The binder covers a largely hydrophobic patch of beta strands and adjoining loops on a gastrotropin-like protein from Osmerus. It is a nanobody (VHH), numbered sequentially along its chain, as is the target. All structures and binding effects here are computed, and none has been measured.

Target sequence: MFKGTYEVESVEKRDEFWEALGSGKPETMEKVTELSQTGMEITWTRPEGPRNWTNKFTIGKECELTTRRGLIFKAIPAYMMGTLIVQFPAFLFTAQIVEGKLIETYTVPGEKGVTMKKVSIQI

Starting nanobody: QVQLQESGGGLVQAGGSLRLSCAVSGIDTHRFSIYWYRQAPGKQRELVAIILGGGITMYADSAKGRFTISRDNTKNTVYLQMDNLKPEDTAVYYCNALVGFAAYWGQGTQVTVSS

Modelled complex:
Amino acid sequence: MFKGTYEVESVEKRDEFWEALGSGKPETMEKVTELSQTGMEITWTRPEGPRNWTNKFTIGKECELTTRRGLIFKAIPAYMMGTLIVQFPAFLFTAQIVEGKLIETYTVPGEKGVTMKKVSIQI
Amino acid sequence: QVQLQESGGGLVQAGGSLRLSCAVSGIDTHRFSIYWYRQAPGKQRELVAIILGGGITMYADSAKGRFTISRDNTKNTVYLQMDNLKPEDTAVYYCNALVGFAAYWGQGTQVTVSS
């Protein structure tokens, strides 16, 4: 169940991830992630300074999502073995809730690929 | 352009096995996740198995222990090995990839399991 407000505890390979994407690293660190879930519908909100990066989607259904920069893409979010999986245009996103912690991974594929791991504690 | 083509479906008795293939062109399967879905008559399409771009595999509860997803990089093909088949596994099976800003689907292959 992806519900609650989570505050960042740690991030592994943040700089490497943004470098691998080839885009500018955000100046401010993401501090809080806000999640709500009703049935198979999830709202995932990431603060981006003065604005939020919000995606609302339904597990198992084709949905229109947005990238951090606002580009629209199609995804079919999946949930298997306790893991939420969403394929973004430039990286693979996964998320789990383990003992009250939100664990997110963002993986750029390939030989020069990298996985950023973000661990957040429910507050 | 990205294309996916399923094959290997057919009629099999309960307890039998089939191996489905998803031949992929236009992308390297080891860089992208490949999904197997199925759809039985009158039911919603359901996710059965995933192989992630890094090779991690995941399965629905209905498939766990009986189905195995795998990849042959030399043929750019993803397989779904289905063992101990049951009549409730009867469905059209589809492979799917999400690449860039679009979803790509194969045409489907029919699997029919008789009692």

## Mutant 1: Y35K

The binder's Tyr35, in CDR1, lightly touches the target's Ala78, Ile85 and Gln87. Where Y35K is made, predicted affinity drops steeply. The mutant has no reliable docked position, perhaps because a flexible, charged chain replaces an aromatic ring beside nonpolar surface.

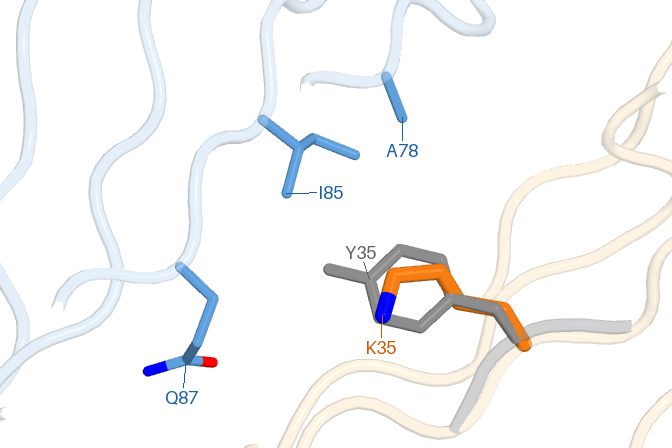
Y35K is overlaid on the earlier pose near Ala78, Ile85 and Gln87, with the old side chain gray, the new one orange and target residues blue. Throughout, dashed lines are the polar contacts of just the one model drawn; some don't hold up in repeat predictions, and the text doesn't count them.

## Mutant 2: M58A

In the binder's CDR2, Met58 lies against the target's Met80, Met81, Thr83 and Ile85. The model suggests that M58A greatly loosens binding compared with the starting design. No dependable complex emerges. Alanine is probably too short to cover this greasy cluster.

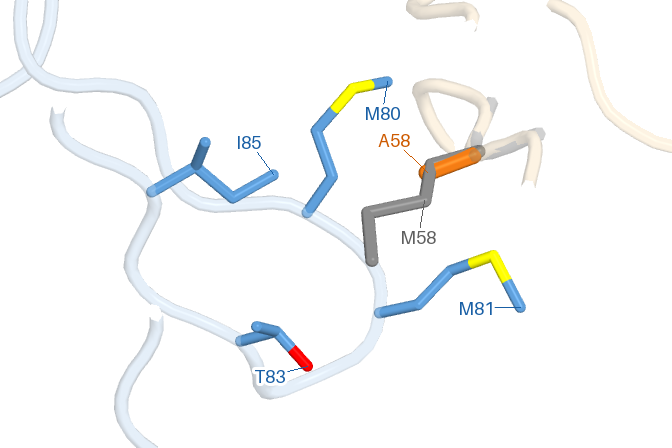
M58A is overlaid on the earlier pose beside target Met80, Met81, Thr83 and Ile85.

## Mutant 3: S33R

The binder's Ser33, in CDR1, grazes the target's Gln87 and Leu92. My guess from the modeling is that S33R weakens binding severely. The binder's placement becomes uncertain, and arginine may simply need more room than this site offers.

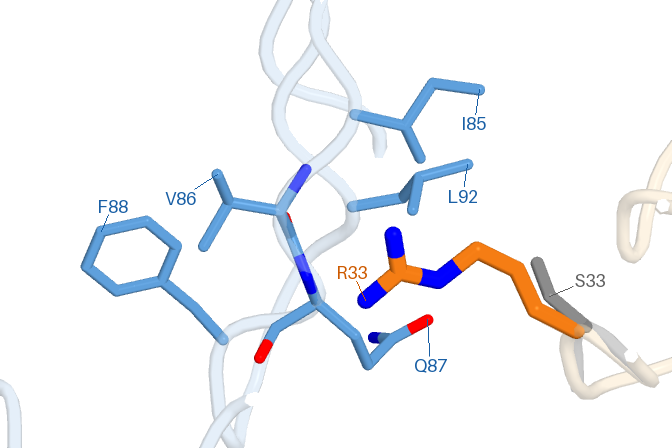
S33R is overlaid on the earlier pose near target Ile85, Gln87, Phe88 and Leu92.

## Mutant 4: Y35N

This change puts a small amide in place of the binder's Tyr35, which skims the target's Ala78, Ile85 and Gln87. The predicted verdict on Y35N is a much impaired binder. It too fails to dock convincingly. Since neutral asparagine fares like lysine, loss of the ring is a likelier cause than charge alone.

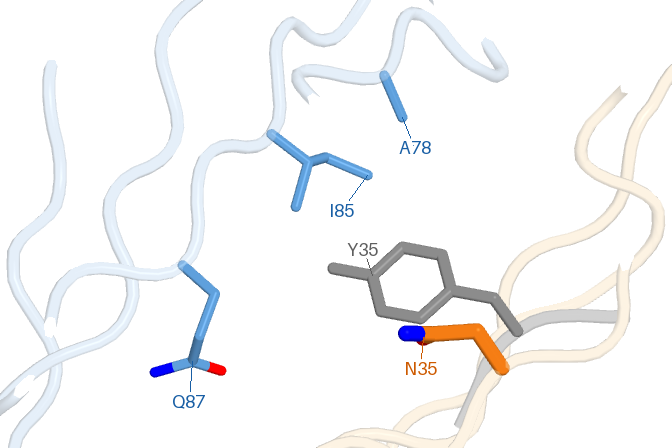
Y35N is shown with target Ala78, Ile85 and Gln87.

## Mutant 5: M58S

Serine replaces the binder's Met58, the side chain spanning the target's Met80, Met81, Thr83 and Ile85. The M58S mutant is predicted to bind far worse. Its position on the target is unresolved. Both short replacements suggest that methionine's nonpolar reach matters.

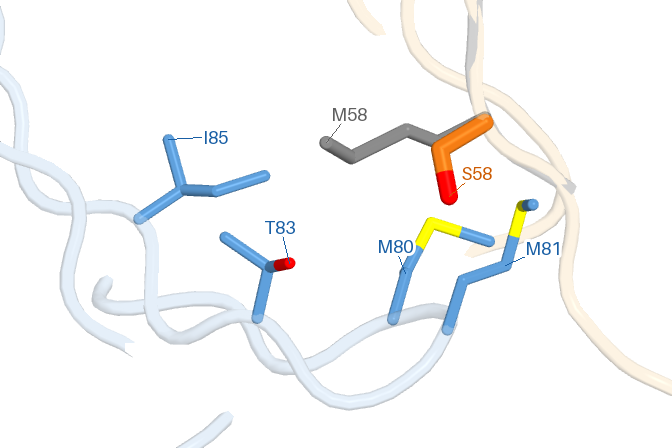
M58S is overlaid on the earlier pose beside target Met80, Met81, Thr83 and Ile85.

## Mutant 6: F101P

The binder's Phe101, in CDR3, nestles against the target's Leu71, Phe73 and Pro89. With F101P, computed affinity falls sharply. No trustworthy pose remains. Proline removes the aromatic ring and also constrains the backbone, and either could be responsible.

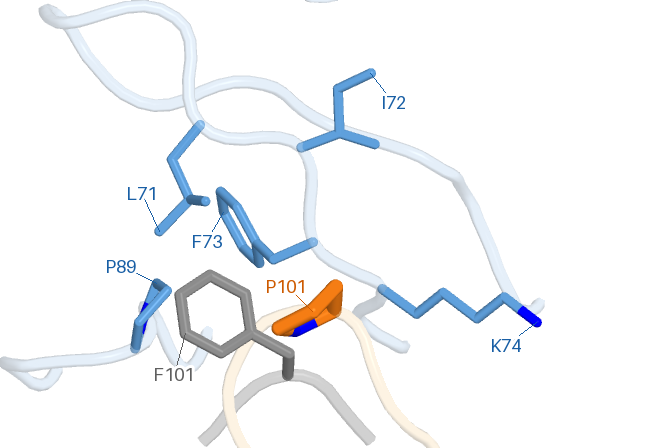
F101P is shown with target Leu71, Ile72, Phe73, Lys74 and Pro89.

## Mutant 7: S33N

Asparagine takes over from the binder's Ser33, at the edge of the target's Gln87 and Leu92. Modeling suggests that S33N loosens binding a great deal. Docking is again uncertain. Even a modest, uncharged enlargement seems to be too much here.

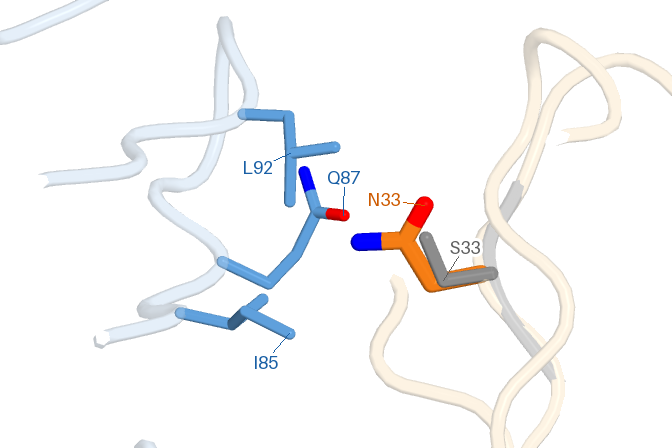
S33N is overlaid on the earlier pose near target Ile85, Gln87 and Leu92.

## Mutant 8: G100S

The binder's Gly100, in CDR3, just brushes the target's Pro89. I expect G100S to weaken binding greatly. The model cannot place this mutant with confidence. Glycine may permit a bend or a close approach that serine hinders, possibly upsetting the neighboring Phe101.

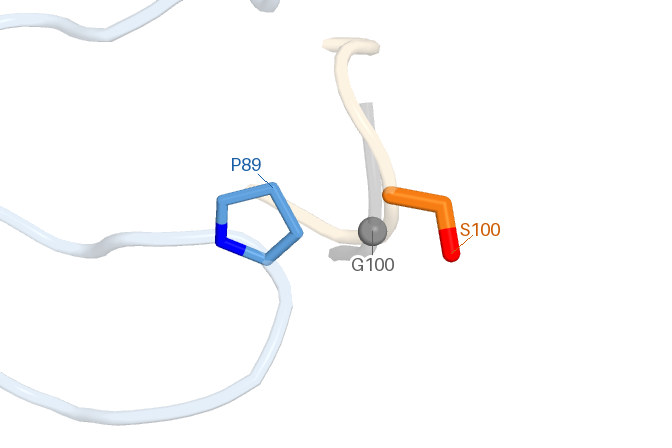
G100S is overlaid on the earlier pose beside target Pro89.

## Mutant 9: N96W

The binder's Asn96, at the base of CDR3, has only glancing contact with the target's Ile76. For N96W, the computed verdict is a roughly equivalent binder.

Trp96 rests against Ile76, as the binder's Tyr37 now does, and the binder's Phe101 reaches the target's Thr67. Meanwhile the binder's Leu98 leaves the target's Ala75 and Ile76 for Phe73. The gains and losses plausibly cancel, and the change is not kept.

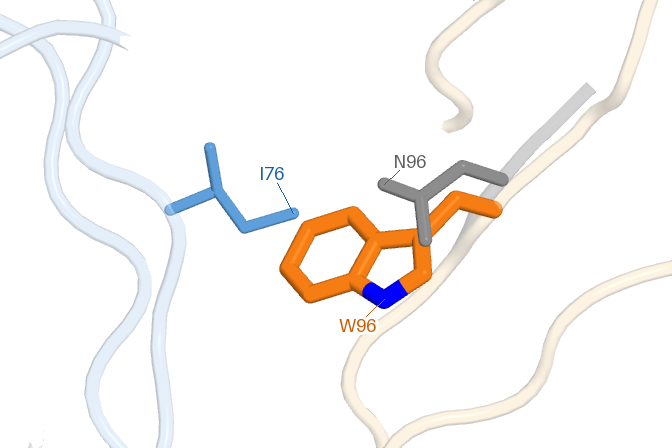
N96W is shown with target Ile76.

## Mutant 10: N96K

Lysine now replaces the binder's Asn96, on the fringe of the target's Ile76. The N96K mutant is expected to bind far worse. It finds no reliable pose. Because the larger tryptophan fits, the trouble is probably a charge beside a hydrophobic residue rather than bulk.

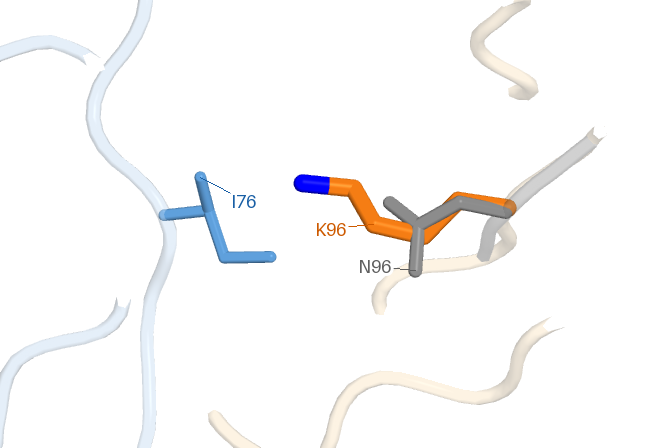
N96K is overlaid on the earlier pose beside target Ile76.

## Mutant 11: F101N

This change swaps the binder's Phe101, seated on the target's Leu71, Phe73 and Pro89, for a polar amide. Where F101N is made, predicted affinity plunges. The complex is poorly defined. Asparagine lacks proline's backbone restriction, so the missing ring is the likely common cause.

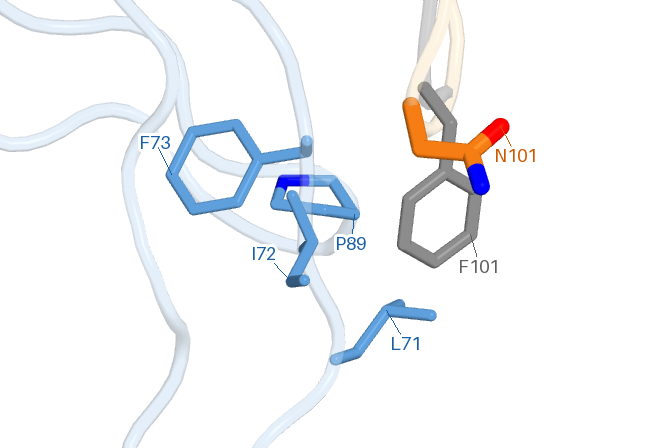
F101N is shown with target Leu71, Ile72, Phe73 and Pro89.

## Mutant 12: G54S

The binder's Gly54, in CDR2, makes no lasting contact with the target. The modeled complex suggests that G54S tightens binding relative to the starting design, and this mutant becomes the best design so far.

Ser54 also stays clear of the target, so contacts do not explain the gain. Serine might steady a glycine-rich loop.

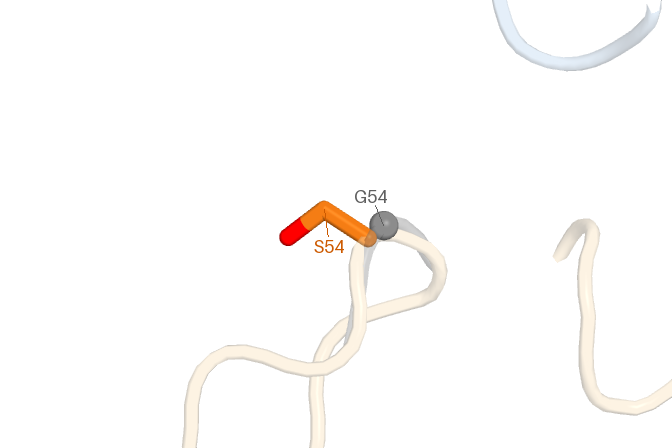
G54S is shown, with no target residue close enough to draw.

## Mutant 13: G53S

With Ser54 in place, the binder's adjacent Gly53 has no consistent target contact. My guess from the modeling is that G53S strengthens binding, and it is carried forward alongside G54S.

Ser53 lightly meets the target's Leu92 and Pro109. That small added surface may help, as may a less flexible CDR2.

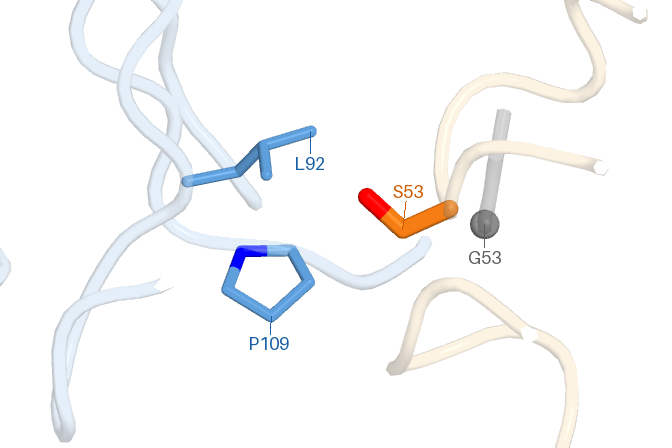
G53S is shown with target Leu92 and Pro109.

## Mutant 14: L98N

In the best design so far, the binder's Leu98 in CDR3 leans on the target's Ile76 and Gln87. The predicted verdict on L98N is an improved binder, and the change joins the two serines.

Asn98 sits against the target's Ala75 and Gln87 and hydrogen-bonds to the backbone of Ile76. The binder's Tyr35 settles onto the target's Ala78, and its Ala103 onto Ile76, while its Phe101 loses contact with the target's Ile72. The amide probably pays off because it satisfies a backbone polar group, which leucine's side chain cannot do.

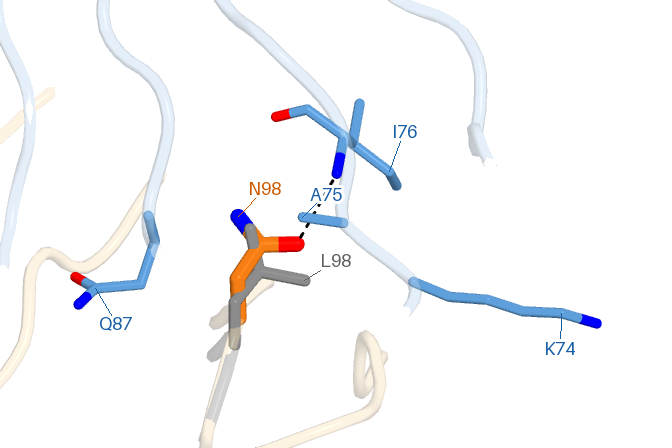
L98N is shown with target Lys74, Ala75, Ile76 and Gln87.

## Mutant 15: S33H

Histidine replaces the binder's Ser33, which still grazes the target's Gln87 and Leu92. The S33H mutant is predicted to bind far worse than the best design so far. It has no dependable pose. Arginine, asparagine and histidine differ in chemistry but all outsize serine, which points to crowding.

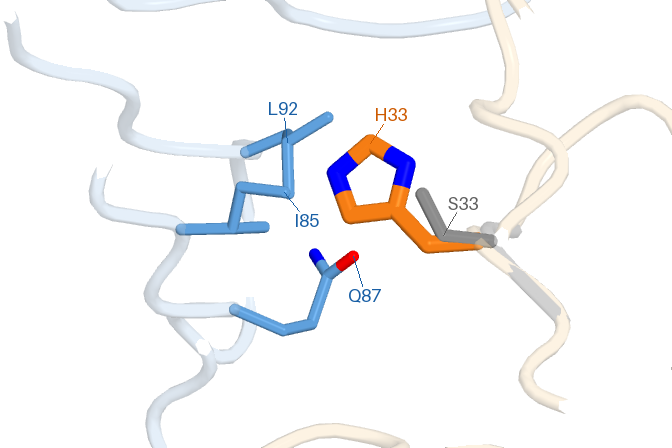
S33H is overlaid on the earlier pose near target Ile85, Gln87 and Leu92.

## Mutant 16: F32E

The binder's Phe32, in CDR1, only skims the target's Gln87. With F32E, computed affinity falls a long way.

Glu32 makes no lasting target contact. The binder's Tyr35 loses the target's Ala78, and its Asn98 loses both Ala75 and the hydrogen bond to the Ile76 backbone. These indirect losses suggest that the ring supports the shape of the binding loops.

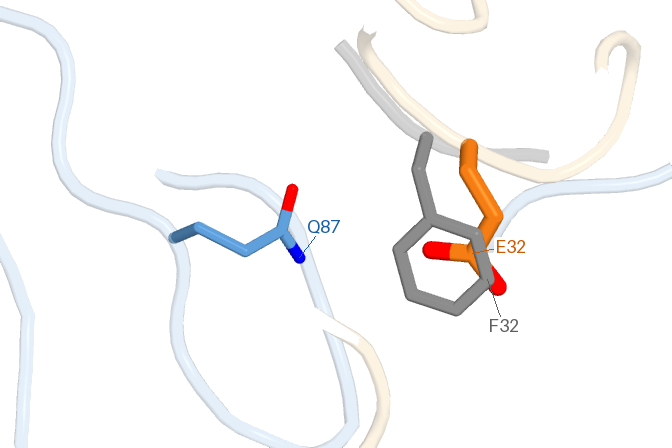
F32E is shown with target Gln87.

## Mutant 17: F101S

The binder's Phe101 now covers the target's Leu71, Phe73 and Pro89 and forms a backbone-to-backbone hydrogen bond with Lys74. The modeled complex suggests that F101S greatly loosens binding compared with the best design so far.

Ser101 keeps only the Phe73 contact, and the hydrogen bond goes too. As with proline and asparagine, a smaller residue apparently cannot fill this hydrophobic site, and the ring may also hold the backbone in place.

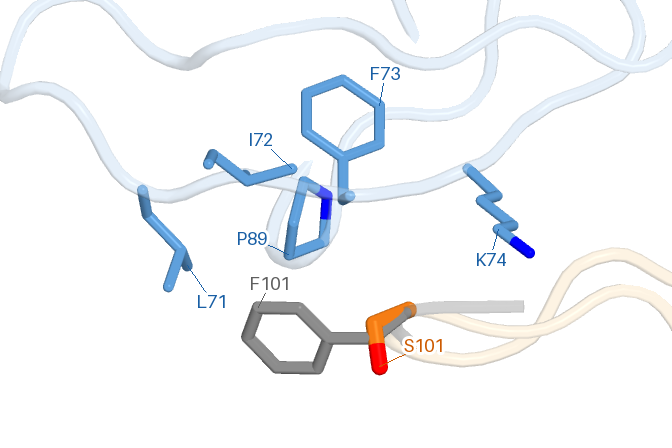
F101S is shown with target Leu71, Ile72, Phe73, Lys74 and Pro89.

## Mutant 18: T29V

The binder's Thr29, in CDR1, has no persistent contact with the target. I expect T29V to leave binding about the same, and it is not adopted. Val29 also stays off the target, so trading a hydroxyl for a methyl probably matters little here.

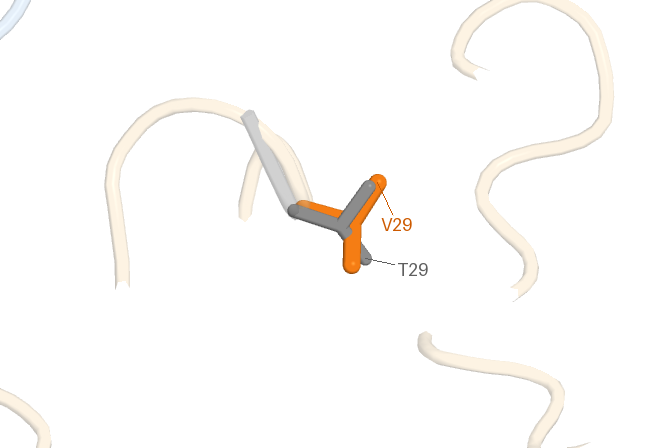
T29V is shown, with no target residue near enough to draw.

## Mutant 19: Y59F

The binder's Tyr59, in CDR2, brushes the target's Met80 and Met81. For Y59F, the computed verdict is an essentially equivalent binder, and tyrosine stays.

Phe59 makes the same light contacts, while the binder's Tyr35 gains closer contact with the target's Ile85. The hydroxyl appears dispensable.

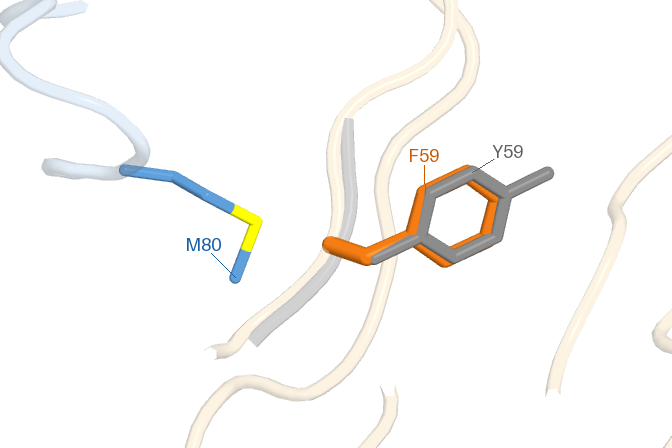
Y59F is shown with target Met80.

## The resulting design

The best design overall carries G53S, G54S and L98N. It is predicted to bind far better than the starting nanobody, and its interface is modeled with confidence.

Final sequence: QVQLQESGGGLVQAGGSLRLSCAVSGIDTHRFSIYWYRQAPGKQRELVAIILSSGITMYADSAKGRFTISRDNTKNTVYLQMDNLKPEDTAVYYCNANVGFAAYWGQGTQVTVSS

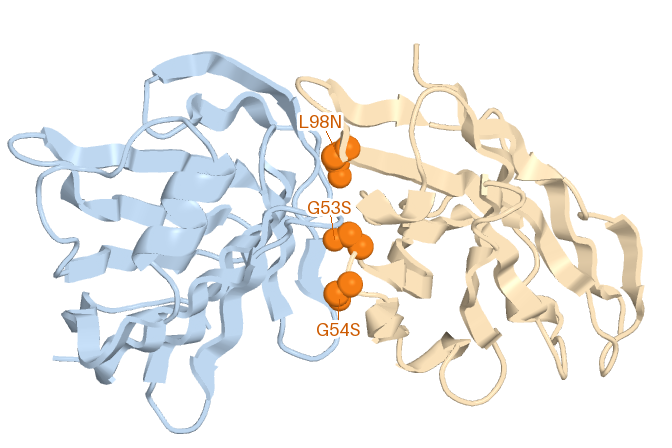
The whole final complex is shown with the target pale blue, the binder pale orange and the changed side chains as orange spheres.

## What this target wants

The predictions favor two hydrophobic anchors on the binder: a long nonpolar side chain at 58, across the target's Met80, Met81, Thr83 and Ile85, and an aromatic ring at 101, on Leu71, Phe73 and Pro89. Between them, they favor an amide at binder position 98 that can hydrogen-bond to the target's Ile76 backbone. In CDR2, serine is preferred to glycine at 53 and 54, possibly for loop stability.

Other binder contacts are untested: Leu47 and Ile50 on the target's Met80, Leu52 on Ile85, Ala103 and Trp105 on Ile76, and Arg31 on Pro109.

Light contact does not make a position free to change. The predictions favor keeping the binder's Phe32, Ser33, Tyr35 and Gly100, whereas Val29, Phe59 and Trp96 are tolerated without clear gain. They argue against shrinking either anchor, enlarging 33 or 100, replacing the rings at 32 or 35 with polar side chains, and placing lysine at 96.